The starting design is a 115-residue nanobody modelled against a YdaS/YdaT antitoxin from a Comamonadaceae toxin-antitoxin system.

Target: MTTATTEDDKASMKDVAIKAIKLLGGPVEAQRKVQAPTYQSVQSWASNGVPPRYCIRVSELTGIRLDELRPNDWDRYWIAPSAAQPKEASNV

Starting nanobody: QVQLVESGGGLVQAGGSLRLSCAASGFTGIIHIMAWYRQAPGKEREWVAAIAMYTGSAKYADSVKGRFTISRDNAKNTVYLQMNSLKPEDTAVYYCYVISARRYWGQGTQVTVSA

Here is the predicted structure of the unmutated complex.
Amino acid sequence: MTTATTEDDKASMKDVAIKAIKLLGGPVEAQRKVQAPTYQSVQSWASNGVPPRYCIRVSELTGIRLDELRPNDWDRYWIAPSAAQPKEASNV
Amino acid sequence: QVQLVESGGGLVQAGGSLRLSCAASGFTGIIHIMAWYRQAPGKEREWVAAIAMYTGSAKYADSVKGRFTISRDNAKNTVYLQMNSLKPEDTAVYYCYVISARRYWGQGTQVTVSA
Repeated sequence: MTTATTEDDKASMKDVAIKAIKLLGGPVEAQRKVQAPTYQSVQSWASNGVPPRYCIRVSELTGIRLDELRPNDWDRYWIAPSAAQPKEASNV
Repeated sequence: QVQLVESGGGLVQAGGSLRLSCAASGFTGIIHIMAWYRQAPGKEREWVAAIAMYTGSAKYADSVKGRFTISRDNAKNTVYLQMNSLKPEDTAVYYCYVISARRYWGQGTQVTVSA
């Protein structure tokens, strides 16, 4: 919609990631709690936001909303296009 | 216990309108996103629309843009789908979908659009 809102959302996403790391107890504790590969990868969230694959666990532990963690792309990662999984392709 | 209650489905003539509701109850965590999916007979379930419950920001599948509007009442944990200019192709079971700590599906409500 508007580009000015998008830039505010990016700054908000970084600030939210910093808040999340602090609430988790710092990068080493956060790594352990979410099972990230290294604490350095957690430190990078301050620049890049919390990666989508960690967002639900981070939200559970911190109370921060998914749309706060990822304000621009919350719809890409948690809205499954076809969550109809038991249906085998029976194209006979 | 978590409960999703859909309502508002029915039979309607092409060009008509329906309003679906889904009320969520029993959640102890944040309800982040509510959405509608639909499934026509013999087809895969497809996404229709989604809304971020706190902000009201909404997204739509291309096939329904301009005809359907998703909205919410965050205080009631309820999502609505206003469906206008309905076509026979919109005939499906419509499912409420909730993203919280886990993903939850409603039981569905039938929408049938006759020519």

Residues are numbered sequentially along each chain, not by an antibody scheme. The nanobody's CDR1 and CDR2 loops lie against the target's S59, its G63 to D67 stretch, and the helical W74 and D75. CDR3 and the framework residues Y37 and W47 meet the target's loop from W78 to A80.

Every structure and binding outcome here comes from prediction, and none has been measured. Each trial makes one mutation in the parent sequence, meaning the best design so far, and is compared with it.

The first trial is H32Q in CDR1, and it ranks worse. Like histidine, glutamine hydrogen-bonds to the target's S59 and the backbone of L66, but it no longer rests against R65. Elsewhere, the binder's K59 gains a salt bridge to the target's D75. These small shifts leave the cause unclear, and histidine stays.

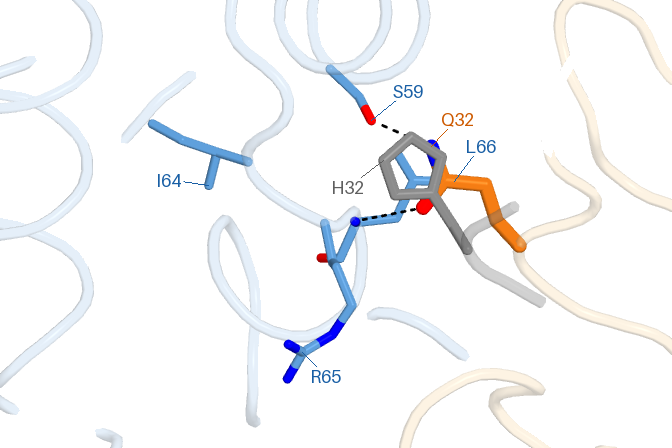
H32Q beside the target's S59, R65 and L66, with the old side chain gray, the new one orange and target residues blue. Throughout, dashed lines are the polar contacts of just the one model drawn; the text follows the consensus of the predictions, so the two can differ.

With A52G in CDR2, predicted affinity rises sharply. Alanine sat against the target's D67 and W74, which glycine hardly reaches, yet its neighbours gain contacts. The binder's I31 backbone hydrogen-bonds to the target's R65, M53 leans on that same arginine, and I33 meets the target's W78. Removing a methyl group may let the loops settle closer. G52 joins the parent sequence.

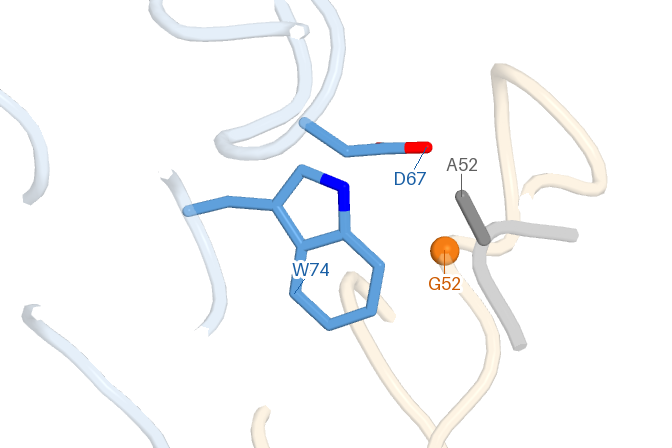
A52G with the target's D67 and W74.

Trial 3 tries G52K, and computed binding goes down steeply. Lysine touches the target's W74 but forms no salt bridge with nearby D67. The binder's I31 and M53 lose their hold on the target's R65, and M53 also loses a backbone hydrogen bond to D67. The long side chain probably props the loop away.

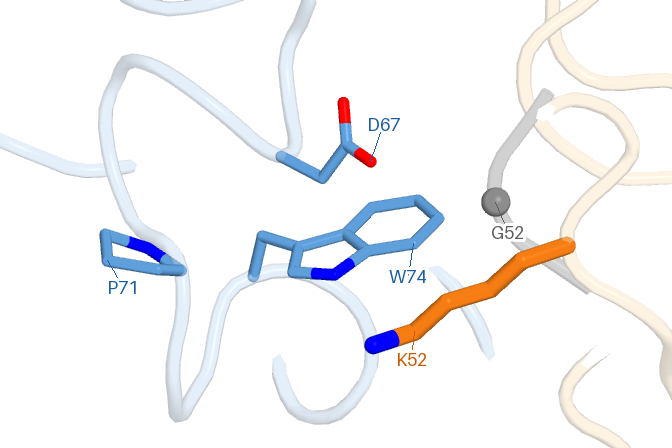
G52K near the target's D67, P71 and W74.

G52M, at the same position, ranks far worse. Methionine lies against the target's D67 and W74, but the binder's I30 leaves the target's G63 and R65, and I31 loses its hydrogen bond. Since glycine outranks alanine, lysine and methionine, the position appears short of room. Glycine is kept.

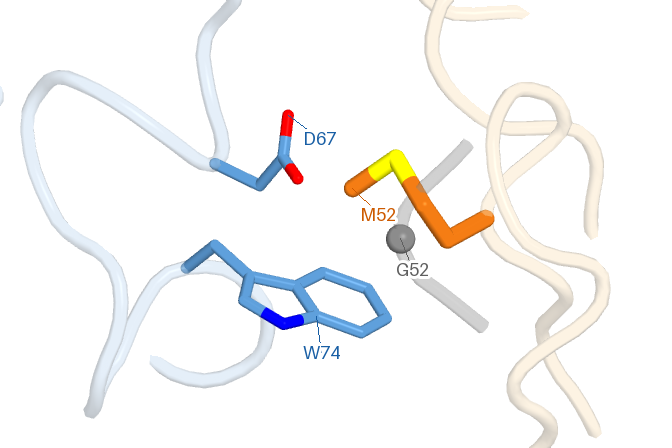
G52M with the target's D67 and W74.

Next comes Y54L, also in CDR2, and it is greatly inferior by the score. Tyrosine lay against the target's R65 and E68 while its backbone hydrogen-bonded to D67. With leucine, the complex has no reliably predicted arrangement, so there are no new contacts to interpret. The mutation is dropped.

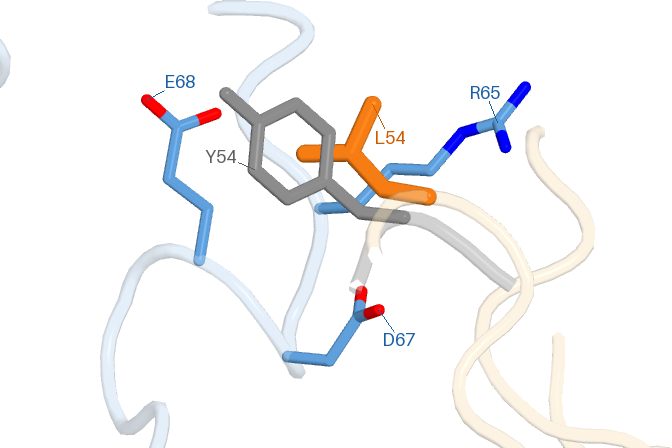
Y54L and the target's R65, D67 and E68.

S57I leaves computed binding about level. This CDR2 serine only grazes the target's W74, and isoleucine merely brushes P71, N72 and W74, while the binder's I33 slips off the target's W78. The position seems too peripheral for a larger hydrophobic group to help, and the parent sequence stands.

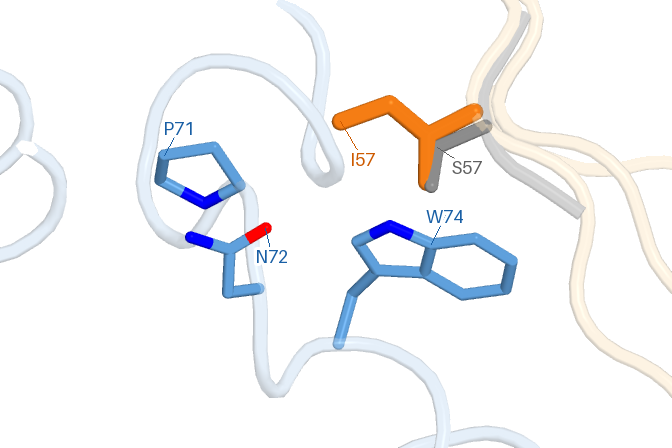
S57I near the target's P71, N72 and W74.

In trial 7, A50Y makes the modelled interaction weaker. The CDR2 alanine touched the target's W74 and I79. Tyrosine keeps I79 and exchanges W74 for D75, to which it hydrogen-bonds. Despite new contacts with the target's E60, the binder's I30, I31 and H32 all let go of R65. The bulky ring may shift the whole nanobody, and alanine is retained.

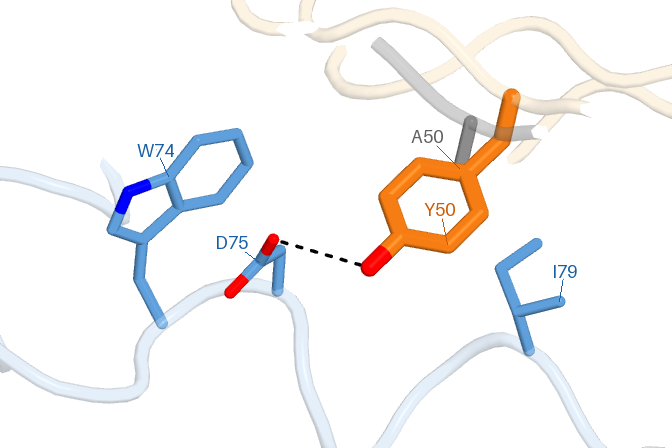
A50Y with the target's W74, D75 and I79.

Predicted affinity falls with Y54D. Aspartate preserves the backbone hydrogen bond to the target's D67 and adds a salt bridge to R65, but it also puts a negative charge close to D67 and E68. Repulsion from those two acids plausibly outweighs the new ion pair, and the mutation is not kept.

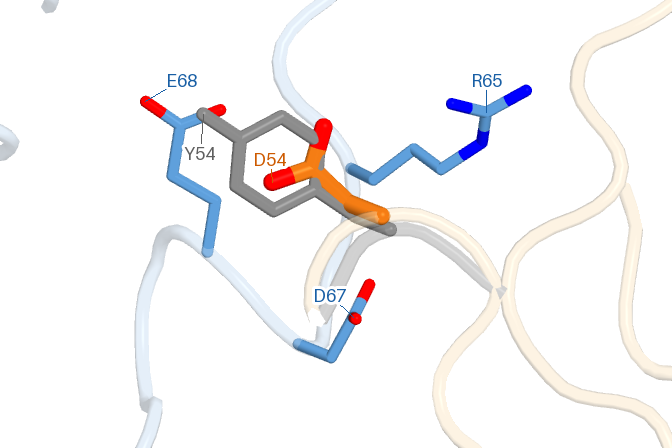
Y54D among the target's R65, D67 and E68.

Trial 9 moves to CDR3 with I99F, and computed binding goes up. In the parent sequence, isoleucine touches only the target's W78, whereas phenylalanine reaches I56, L66 and W78. The larger ring seems to fill this hydrophobic patch more completely. The binder's Y97 gains a hydrogen bond to the target's W78 backbone, and both Y97 and R103 meet A80, although framework contacts with the target's P81 and S82 disappear. F99 is carried forward alongside G52.

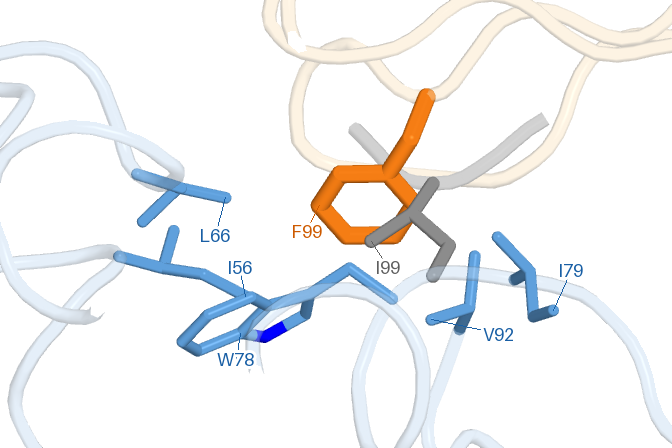
I99F with the target's I56, L66, W78 and I79.

K59I in CDR2 ranks about the same. Lysine made a salt bridge with the target's D75 and a hydrogen bond to the N72 backbone. Isoleucine gives up both but still lies against W74 and D75. Those polar bonds may add little net benefit, as is common where water competes for them. Lysine remains.

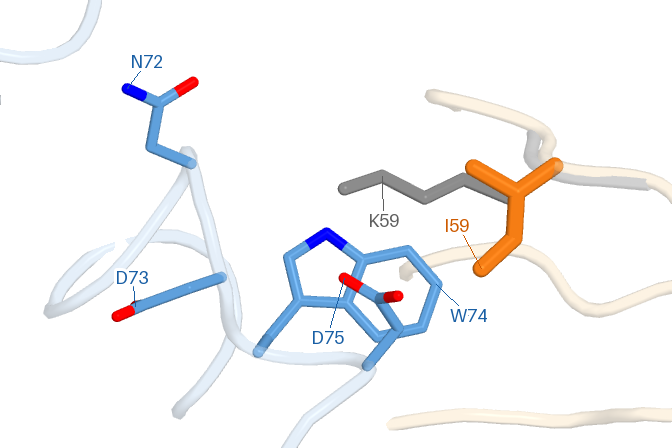
K59I beside the target's N72, W74 and D75.

The modelled interaction gets much weaker with Y97K in CDR3. Tyrosine hydrogen-bonded to the target's W78 backbone and lay against I79 and A80, while lysine finds no lasting contact. The binder's R103 and W105 lose the target's A80 too. A flexible, charged chain appears a poor substitute for a ring that supports this nonpolar loop, so tyrosine stays.

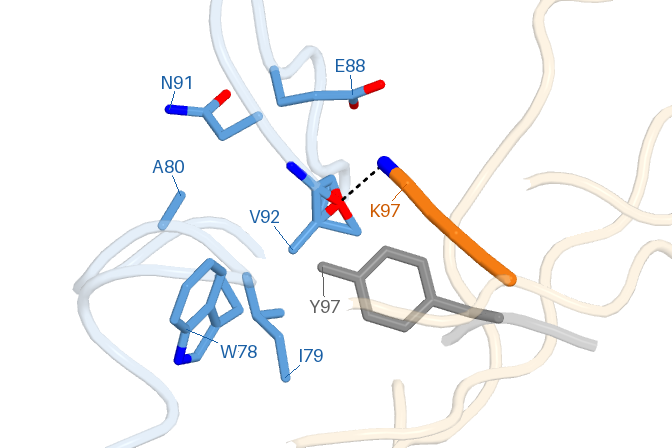
Y97K near the target's W78, I79 and A80.

Trial 12, H32Y, is markedly inferior by the score. Tyrosine still touches the target's R65 and L66 and hydrogen-bonds to S59, but histidine's bond to the L66 backbone is gone. The binder's I30, I31 and M53 also lose contacts with the target's G63 or R65. The larger ring probably pushes this segment away, and the mutation is discarded.

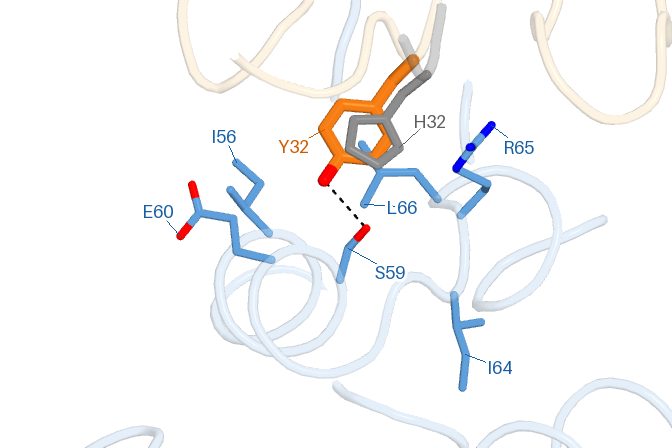
H32Y with the target's S59, R65 and L66.

A101W in CDR3 leaves predicted affinity essentially unchanged. Alanine skims the target's I56 and E60, and tryptophan, for all its size, only skims I56. The binder's Y97 also loses contact with the target's A80. The indole apparently finds no pocket, and the parent sequence keeps alanine.

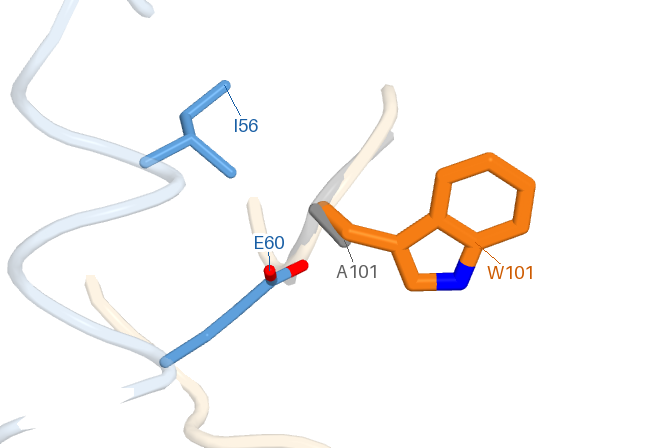
A101W near the target's I56 and E60.

The next trial, Y54G, ranks better. Glycine gives up tyrosine's contacts with the target's R65 and E68 but keeps the backbone hydrogen bond to D67, and the binder's neighbouring T55 now settles against E68. Glycine's freedom may help the loop fit this charged surface in a way that tyrosine, leucine and aspartate do not, though the contacts leave leucine's large drop unexplained. G54 enters the parent sequence.

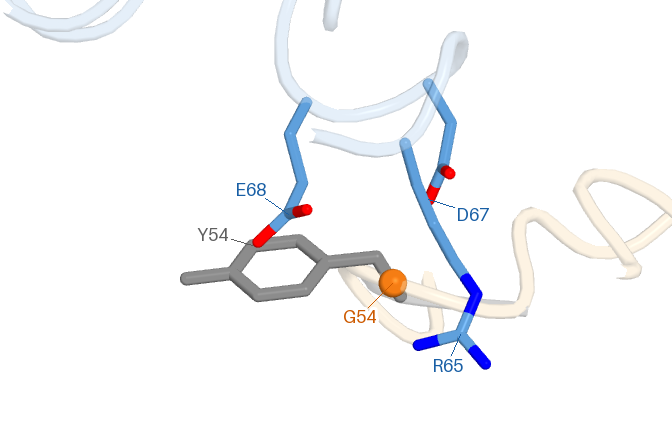
Y54G with the target's R65, D67 and E68.

With I33V in CDR1, the modelled interaction holds roughly steady. Isoleucine spans the target's W74 and W78, and the shorter valine reaches only W74. The second tryptophan contact seems dispensable here, but with nothing gained, isoleucine stays.

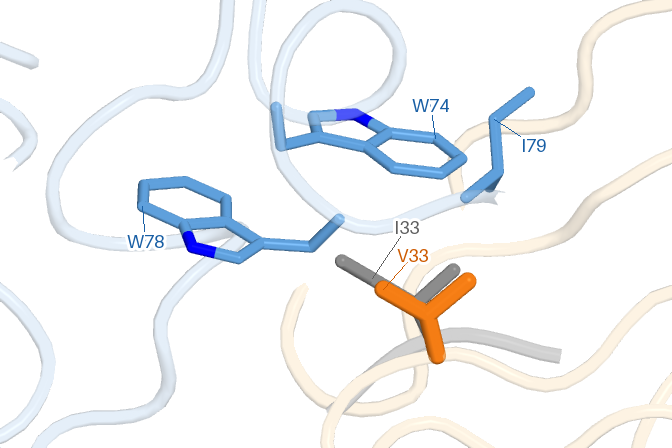
I33V beside the target's W74 and W78.

Computed binding goes down in trial 16, H32P. Proline still rests on the target's R65 and L66, but it has no hydrogen-bond donor, and the bond to the L66 backbone is lost. The binder's M53 also comes away from the target's R65. The missing bond and proline's rigidity may both contribute, and histidine is kept.

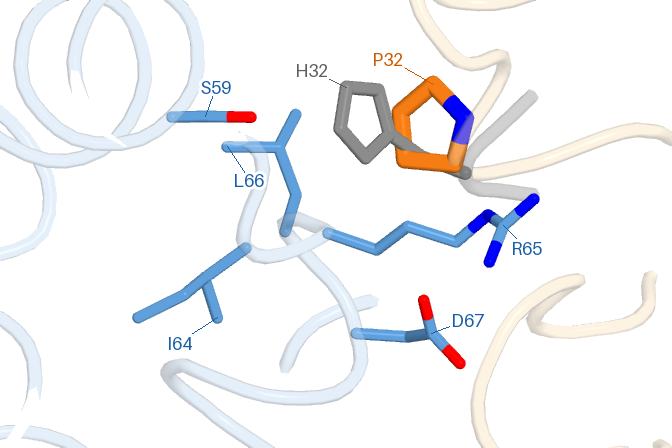
H32P with the target's R65, L66 and D67.

S57G is neither superior nor inferior by the score. Glycine, like serine, makes only glancing contact with the target's W74. Together with the isoleucine result, this suggests that side-chain size matters little here. The parent sequence is unchanged.

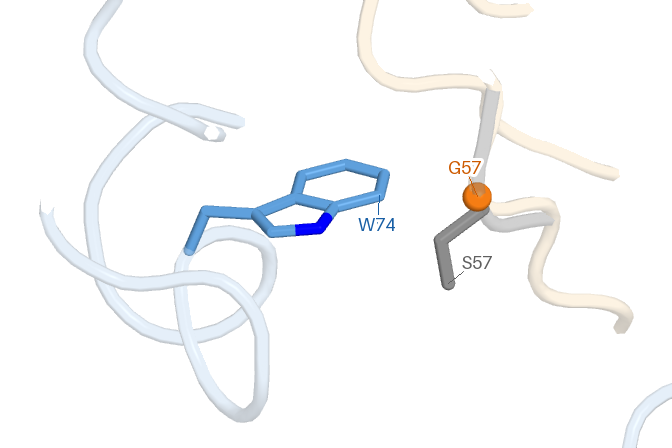
S57G near the target's W74.

H32N ranks about level and is not adopted. Asparagine loses histidine's contact with the target's R65 but still touches L66 and hydrogen-bonds to its backbone. The position seems to need both that bond and a compact side chain. Tyrosine and proline lack the bond, while glutamine makes it but is longer and more flexible than asparagine.

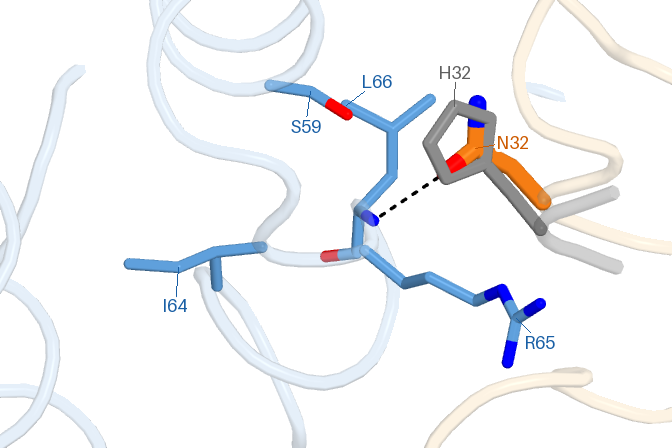
H32N with the target's S59, R65 and L66.

The best design overall carries A52G, Y54G and I99F. It ranks far better than the starting nanobody, and its interface is predicted with confidence.

Final nanobody: QVQLVESGGGLVQAGGSLRLSCAASGFTGIIHIMAWYRQAPGKEREWVAAIGMGTGSAKYADSVKGRFTISRDNAKNTVYLQMNSLKPEDTAVYYCYVFSARRYWGQGTQVTVSA

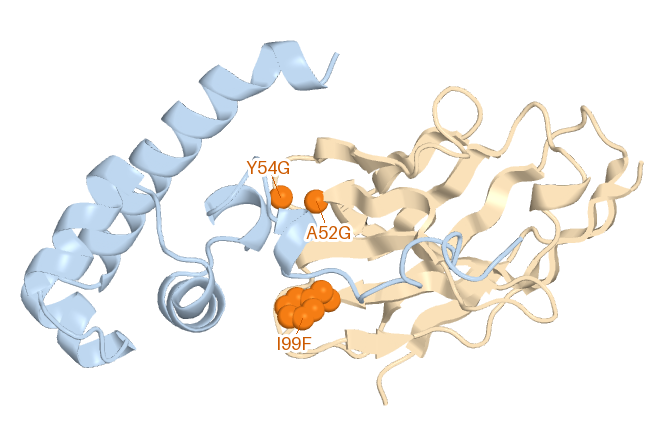
The whole final complex, with the target pale blue, the binder pale orange and the side chains that differ from the start as orange spheres.

Against this target, the predictions favor a binder that fits closely along R65 to E68 and covers the hydrophobic residues nearby. In CDR2, that means glycine at 52 and 54 and a small residue at 50, with the G54 backbone and T55 hydrogen-bonding to the target's D67. In CDR1, I30 and I31 hold the target's R65, position 33 lies against W74, and position 32 prefers a compact donor, histidine or asparagine, for the L66 backbone. CDR3 does best with aromatic rings: F99 against the target's I56, L66 and W78, and Y97 along W78 to A80, supported by framework residues Y37, W47 and W105.

The substitutions tried at binder positions 33, 57, 59 and 101 make little predicted difference. The models disfavor bulk at 32, 50 and 52, proline or glutamine at 32, leucine or aspartate at 54, and lysine at 97. Above all, they disfavor side chains that add a contact of their own while the surrounding loops lose their hold on the target's R65.